Mutating a helical minibinder against a RelE/ParE family toxin

The target was a RelE/ParE family toxin from a type II toxin-antitoxin system of Cytophagales, possibly a single domain of the protein. Its site was a largely hydrophobic patch of strands and loops with an acidic edge.

Target sequence: MQKNLEYDVEFTFHAREDIREIVLWYRNEVEGLEDRFLISLKSSIDLIARNPTNYQVNFGVIRSILLNRFPYRVYYFIEEKVIKILAVIHLKRSPRYIRKRLK

Starting binder, 92 residues: NEEEEEEELEEVEEQVELTIYVIDQLVKRYNRLKSSGSPEFTEDYQKEVKHYLNRSLKFLKEQYEKYNLSDDLRELMDEYMKKAEEVLKELQ

This is the structural model for those sequences.
Amino acid sequence: MQKNLEYDVEFTFHAREDIREIVLWYRNEVEGLEDRFLISLKSSIDLIARNPTNYQVNFGVIRSILLNRFPYRVYYFIEEKVIKILAVIHLKRSPRYIRKRLK
Amino acid sequence: NEEEEEEELEEVEEQVELTIYVIDQLVKRYNRLKSSGSPEFTEDYQKEVKHYLNRSLKFLKEQYEKYNLSDDLRELMDEYMKKAEEVLKELQ
Repeated sequence: MQKNLEYDVEFTFHAREDIREIVLWYRNEVEGLEDRFLISLKSSIDLIARNPTNYQVNFGVIRSILLNRFPYRVYYFIEEKVIKILAVIHLKRSPRYIRKRLK
Repeated sequence: NEEEEEEELEEVEEQVELTIYVIDQLVKRYNRLKSSGSPEFTEDYQKEVKHYLNRSLKFLKEQYEKYNLSDDLRELMDEYMKKAEEVLKELQ
């Protein structure tokens, strides 16, 4: 099967801020752990780009994918041929909630 | 319990904020394509945006009724629900 990237992927401002905060958090915990997170994130984005409708709608028109080995979901929606990454959030709780519990 | 209710409310508020952002994107693109006479302003596109706005509104109305959301968030919801409804009225 020919592997074509039919969709452009865009990250919203909020999604980029989510990622930045998570990266800083993991780097402060263990230097280098942020790289493992970024690898998992990239793998998930690649899966979305290959078949963006493969994942069911969670609410409204928003879809999500669970990261491998990290307790986060990537939320996105599809507008025409653009995949818009909206947020990267902990499974059932925001990253802010997780930090409260870890302290 | 109180902690579980607070966590659920925070999750709902995040979902509402994400949905508002989706509405903003849909309305902005709709207005841009319509005003420019874009070849992308097709019947299929109009059906898609109508479907997406209806689903987004349904979600917001359900959360509006079920949860005691903050006043600031309710004001934002009111604003974007109105924008979505205006587009839907044009598409009828």

At the start, binder helix 1 laid Gln15, Leu18, Tyr21, Val22, Leu26 and Arg29 across the site, while helix 2 met the loops around target Val61 and Glu80. No affinity was measured, and every structure and outcome here is a prediction. Each step mutated the parent, the best design up to that point.

Step 1 combined E7Q, T19N and E48K. Binder Glu7 had no steady contact, Thr19 grazed target Phe59 and Ile62, and Glu48 sat near the like charge of target Glu80. Predicted affinity fell sharply, and no reliable pose emerged. Any benefit from reversing that charge was apparently outweighed.

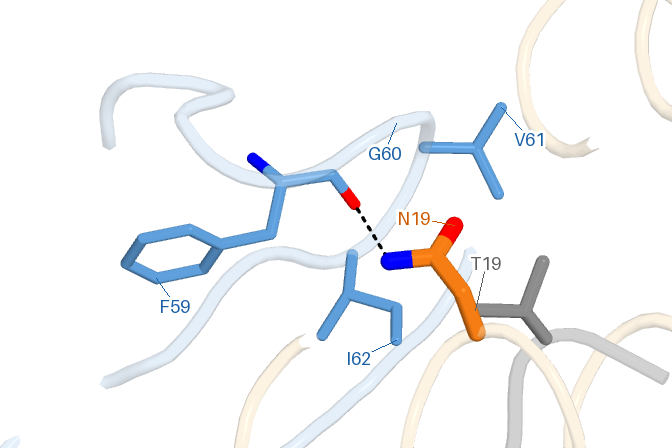
T19N near target Phe59 and Ile62, with the old side chain gray, the new one orange and target residues blue. The close-ups each come from a single predicted structure, whose polar contacts are dashed; the text goes by what most predictions agree on, which may be fewer bonds.

Step 2 introduced Q15Y, S56H and F59Y. Binder Gln15 and Phe59 both rested against target Phe59, and Ser56 brushed target Val61. The calculation strongly disfavored the set and could not place the binder confidently. Three larger side chains may have crowded this loop.

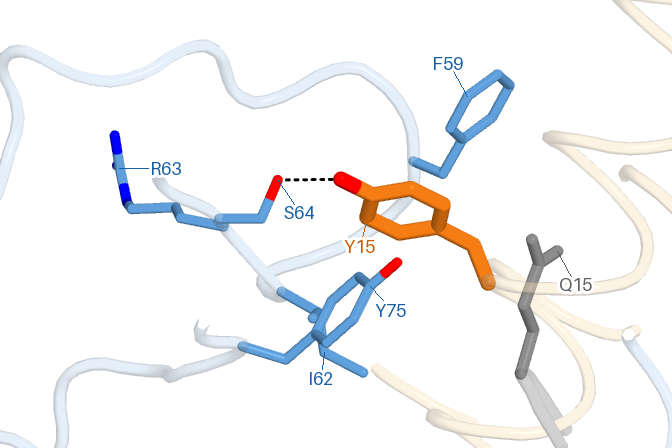
Q15Y near target Phe59, Ile62 and Tyr75.

Step 3 made R55L alone. Arg55, on helix 2, hydrogen-bonded to the backbone of target Gly60 and lay against target Val61. Predicted binding was greatly reduced, with no dependable pose. A leucine side chain cannot donate that bond, which probably helped anchor the helix.

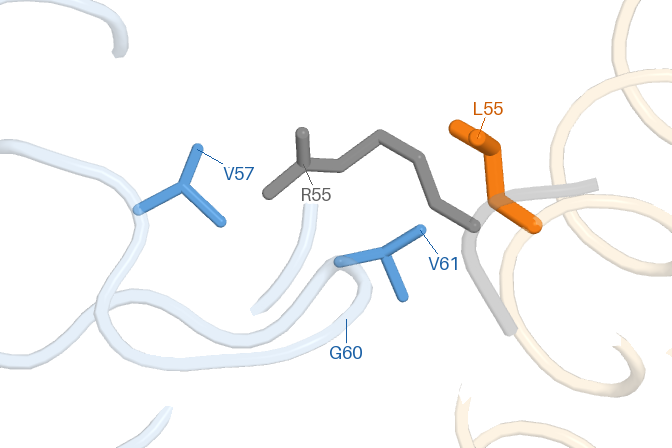
R55L beside target Val57, Gly60 and Val61.

Step 4 joined R55L to R29Q and S56A. Binder Arg29 formed a salt bridge with target Glu79, while Arg55 and, faintly, Ser56 touched the target's Val61 loop. The variant was predicted to bind far worse, and its placement was uncertain. R55L alone could account for that.

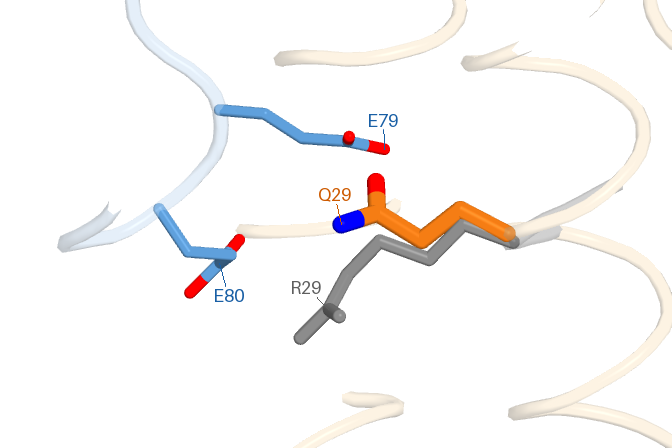
R29Q overlaid on the parent's pose, near target Glu79 and Glu80.

Step 5 paired Q15V with S56Y, changing a contact with target Phe59 and a marginal one with target Val61. Predicted affinity dropped steeply, leaving no trustworthy pose. As in step 2, bulk at binder position 56 was a possible cause, inseparable from the loss of Gln15.

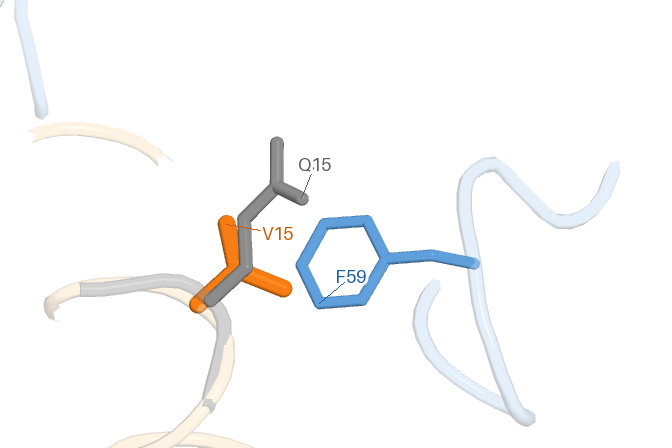
Q15V overlaid on the parent's pose, beside target Phe59.

Step 6 tried L26F and E48D. Binder Leu26 lay against target Phe77 and Glu79, and Glu48 was near target Glu80. The pair was heavily disfavored by the calculation, and no clear pose resulted. The rigid ring may have fitted poorly, while aspartate retained the negative charge.

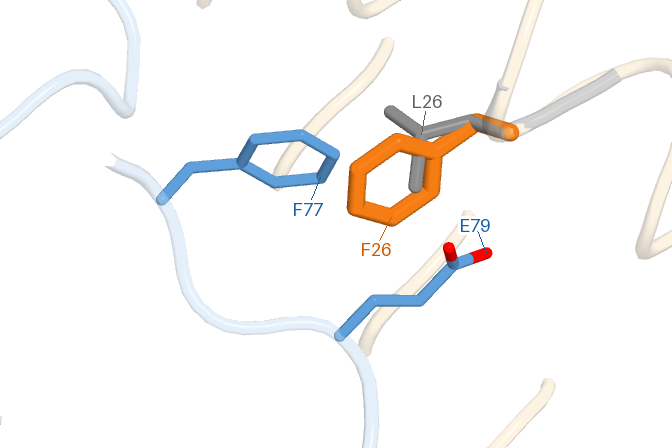
L26F overlaid on the parent's pose, near target Phe77 and Glu79.

Step 7 made E6K, E7I and Y45L. Of the old residues, only Tyr45 had a steady contact, with target Glu80. Predicted binding was reduced. Leu45 lost that contact and the binder shifted, bringing its Asp24 and Tyr80 onto target Leu102 but parting Val22 from target Phe77. The new contacts seemingly did not repay those lost.

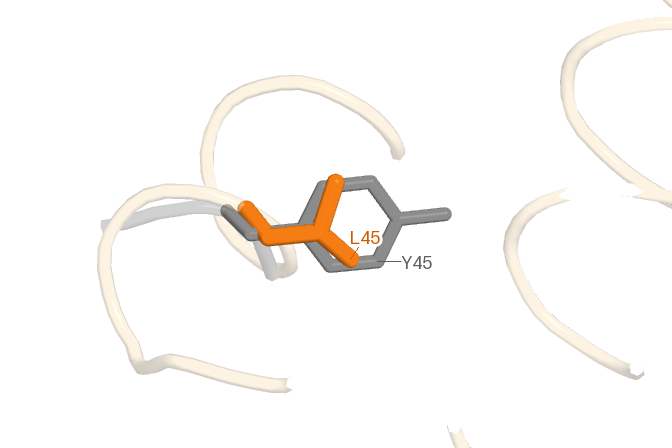
Y45L, with the old binder overlaid on the new pose.

Step 8 combined E14S and R29Q. Binder Glu14 skimmed target Ile89, and Arg29 paired with target Glu79. Predicted affinity fell a long way, with no convincing pose. Neutral glutamine cannot form the salt bridge, a plausible cause, although R29Q was not tested alone.

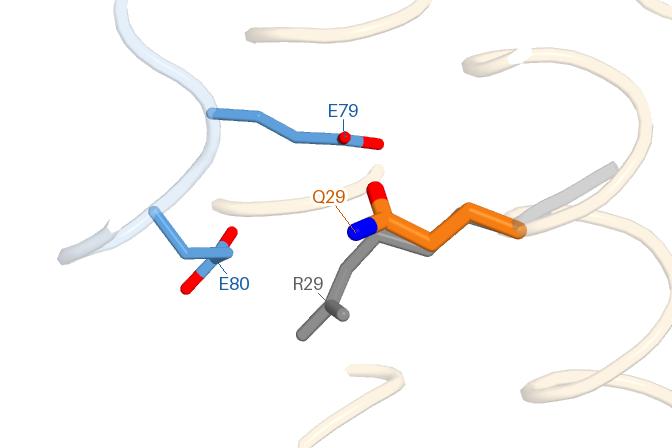
R29Q and target Glu79 and Glu80, shown in the parent's pose.

Step 9 brought E11T and L26M. Binder Glu11 had no steady partner, whereas Leu26 touched target Phe77 and Glu79. The variant was predicted to bind worse and could not be reliably placed. Together with step 6, this hinted that leucine's shape suited the position.

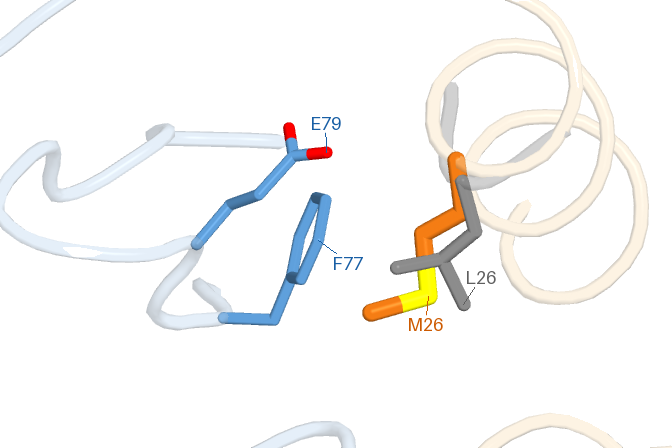
L26M overlaid on the parent's pose, beside target Phe77 and Glu79.

Step 10 made E11R, at that same free position, and F59I, where the binder's ring met target Phe59. The calculation disfavored the pair. Ile59 only grazed target Gly60 and Phe77. In the shifted pose, Tyr21 reached target Ile98, but Val22 left target Phe77 and Arg55 left target Val61. The aromatic pairing may have held the binder in register.

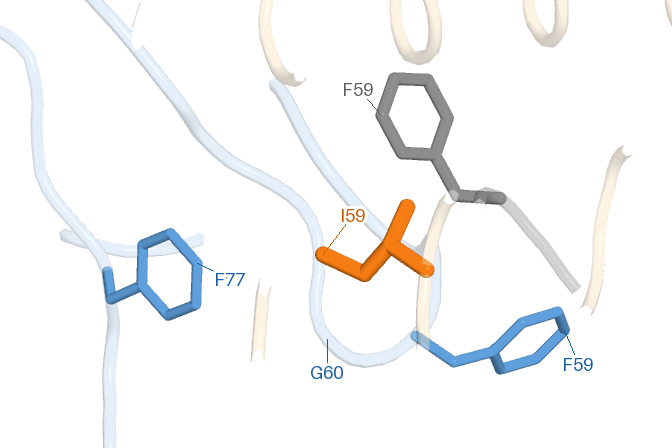
F59I near target Phe59, Gly60 and Phe77.

Step 11 tested Q15L and Y21L. Binder Gln15 contacted target Phe59, and Tyr21 spanned target Thr12 and Leu86. Predicted affinity fell. Leu15 kept its partner, but Leu21 reached only target Leu86, so its shorter reach may have been the cost.

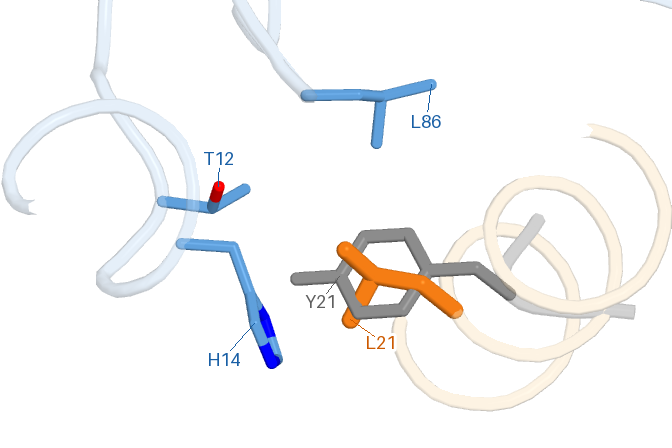
Y21L near target Thr12, His14 and Leu86.

Step 12 tested E10R and Y21R. Binder Glu10 had no steady contact, and Tyr21 lay on target Thr12 and Leu86. Predicted affinity rose, and both mutations entered the parent. Arg10 stayed free, while Arg21 leaned on target His14 and hydrogen-bonded to the backbone of target Leu86. Val22 also gained target Val61, and Gln25 gained target Thr12. A long donor reaching the strand backbone seemed the likeliest explanation, though neither mutation was isolated.

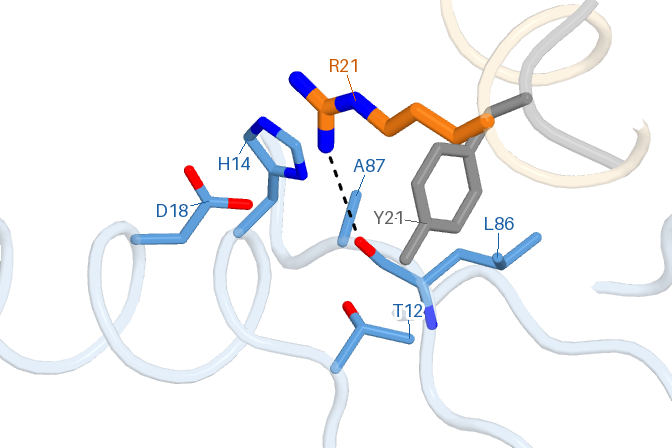
Y21R near target Thr12, His14 and Leu86.

Step 13 combined E7R, Q25N and F59L. In the new parent, Glu7 brushed target Arg93, Gln25 contacted target Thr12 and Phe77, and binder Phe59 met target Phe59. Predicted binding was greatly reduced, and the pose was unresolved. Shortening residue 25 or again removing the ring could have contributed.

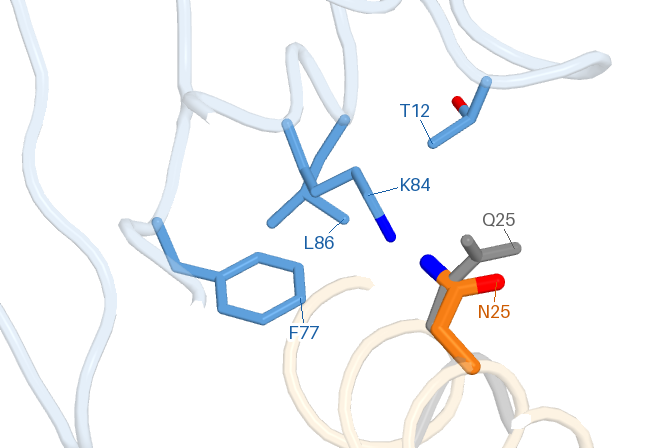
Q25N overlaid on the parent's pose, near target Thr12 and Phe77.

Step 14 made Q15L and V22M. Binder Gln15 touched target Phe59, and Val22 sat among target Val61, Ile62, Phe77 and Leu86. The variant was predicted to bind worse. Both positions kept their partners, but the binder moved, giving Arg21 a salt bridge to target Asp18 and Tyr45 contacts with target Glu79 and Glu80. These gains did not explain the decline; methionine may have been too large for the original fit.

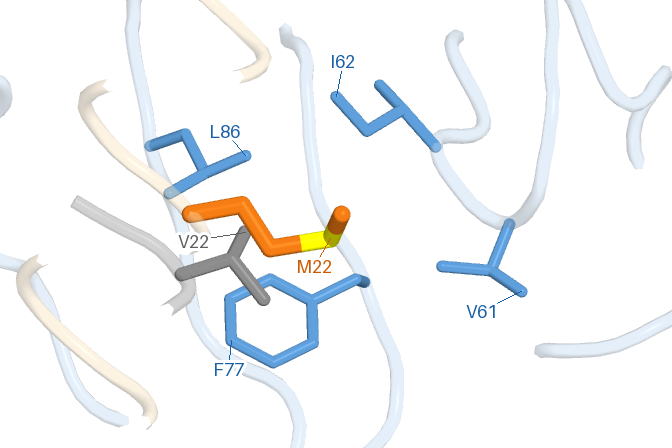
V22M among target Val61, Ile62, Phe77 and Leu86.

Step 15 was R29H alone. Binder Arg29 by now formed salt bridges with target Glu79 and Glu80. Predicted binding was reduced. The pose shifted, and His29 touched target Glu79 with neither bridge intact, probably because histidine is shorter and mostly neutral.

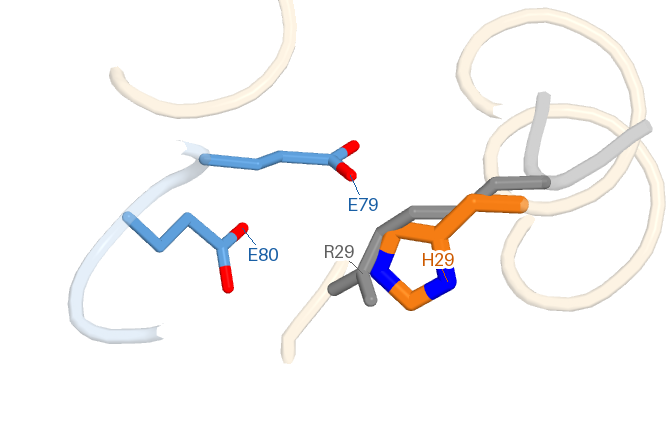
R29H beside target Glu79 and Glu80.

Step 16 introduced E3A, R21K and Q25Y. Binder Glu3 grazed target Tyr97, Arg21 engaged target His14 and Leu86, and Gln25 met target Thr12 and Phe77. The set was disfavored by the calculation. Tyr25 lay against target Phe77, Glu79 and Lys84, hydrogen-bonding to the glutamate. However, Ala3 had no steady contact, Val22 lost target Val61, and Lys21 kept only target His14. Losing arginine's bond to the backbone may have outweighed the tyrosine's contacts.

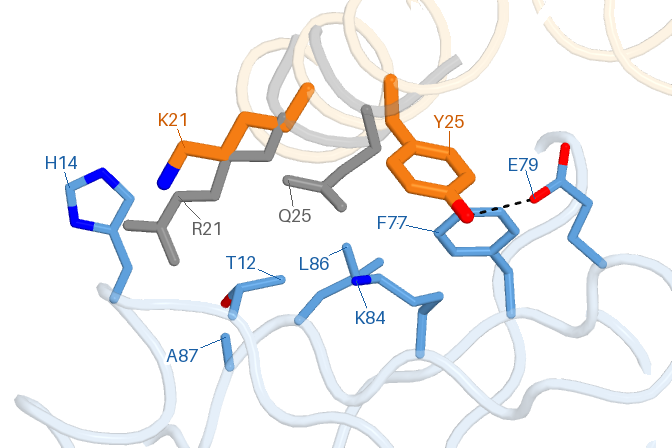
Q25Y and R21K near target His14, Phe77, Glu79, Lys84 and Leu86.

Step 17 was Q25I alone, replacing the glutamine that touched target Thr12 and Phe77. Predicted affinity rose sharply, and this variant became the parent. Ile25 contacted only target Phe77, and Val22 lost target Val61. The gain therefore probably came from better-matched chemistry: isoleucine can cover an aromatic ring without burying a polar amide.

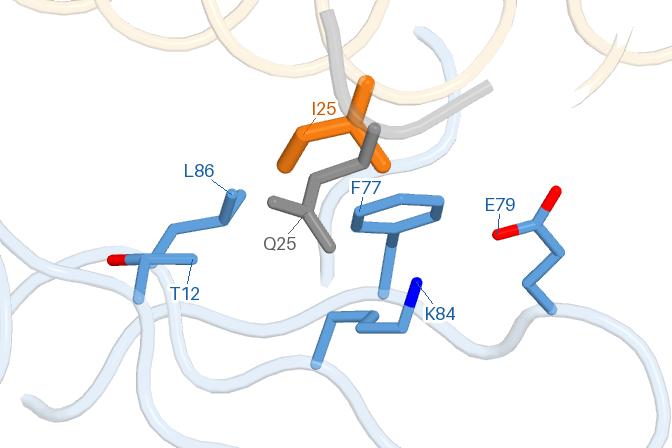
Q25I near target Thr12, Phe77 and Leu86.

Step 18 combined E14Q, E17D and E65A. Binder Glu14 rested on target Ile89, Glu17 formed a salt bridge with target Arg96, and Glu65 had no steady contact. Predicted binding improved, and all three were kept. Gln14 stayed on target Ile89, while Asp17 and Ala65 had no steady partner. Removing a charge beside a hydrophobic residue may have helped, but the contacts alone did not explain the gain.

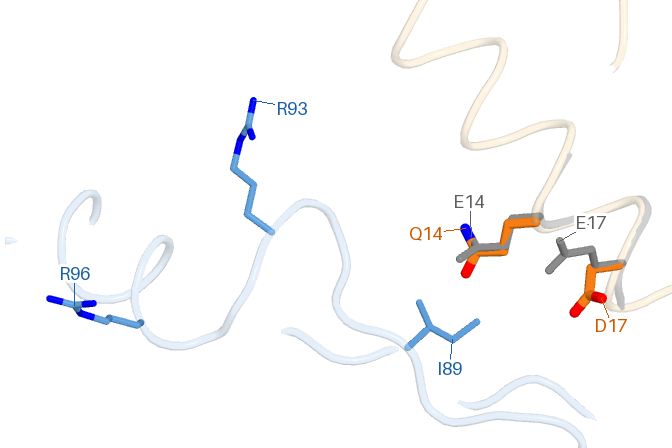
E14Q and E17D near target Ile89, Arg93 and Arg96.

The best design came from step 18, carried E10R, E14Q, E17D, Y21R, Q25I and E65A, and was predicted to bind far better than the start, with a confidently modelled interface.

Final sequence: NEEEEEEELREVEQQVDLTIRVIDILVKRYNRLKSSGSPEFTEDYQKEVKHYLNRSLKFLKEQYAKYNLSDDLRELMDEYMKKAEEVLKELQ

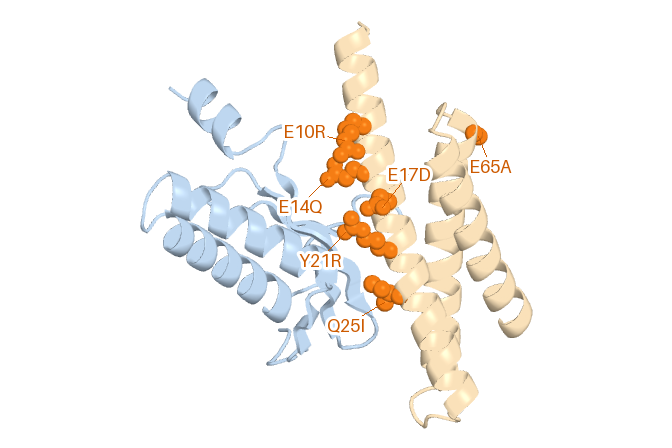
The final complex, with the target pale blue, the binder pale orange and side chains that differ from the start as orange spheres.

Against this target, the predictions favored a modestly sized aliphatic core on helix 1: Leu18 on target Phe59 and Tyr75, Val22 on target Ile62, Phe77 and Leu86, and Ile25, the only gain traced to a single mutation, on target Phe77. Around it they favored arginines, with Arg21 and Arg55 bonding to the backbone at target Leu86 and Gly60, and Arg29 pairing with target Glu79 and Glu80. Helix 2 supplied aromatic rings, binder Phe59 against target Phe59 and Tyr52 against target Val61, Phe77 and Ile78. Binder Leu18 and Tyr52 were never varied, so their roles rested on contacts alone.

The predictions argued most directly against giving up the hydrogen-bond donor at binder position 55 or the positive charge at 29. More tentatively, since these mutations came in combinations, they disfavored enlarging binder residues 22 or 56 and replacing Gln15, Leu26 or Phe59. Added contacts that came with a displaced binder did not improve predicted binding.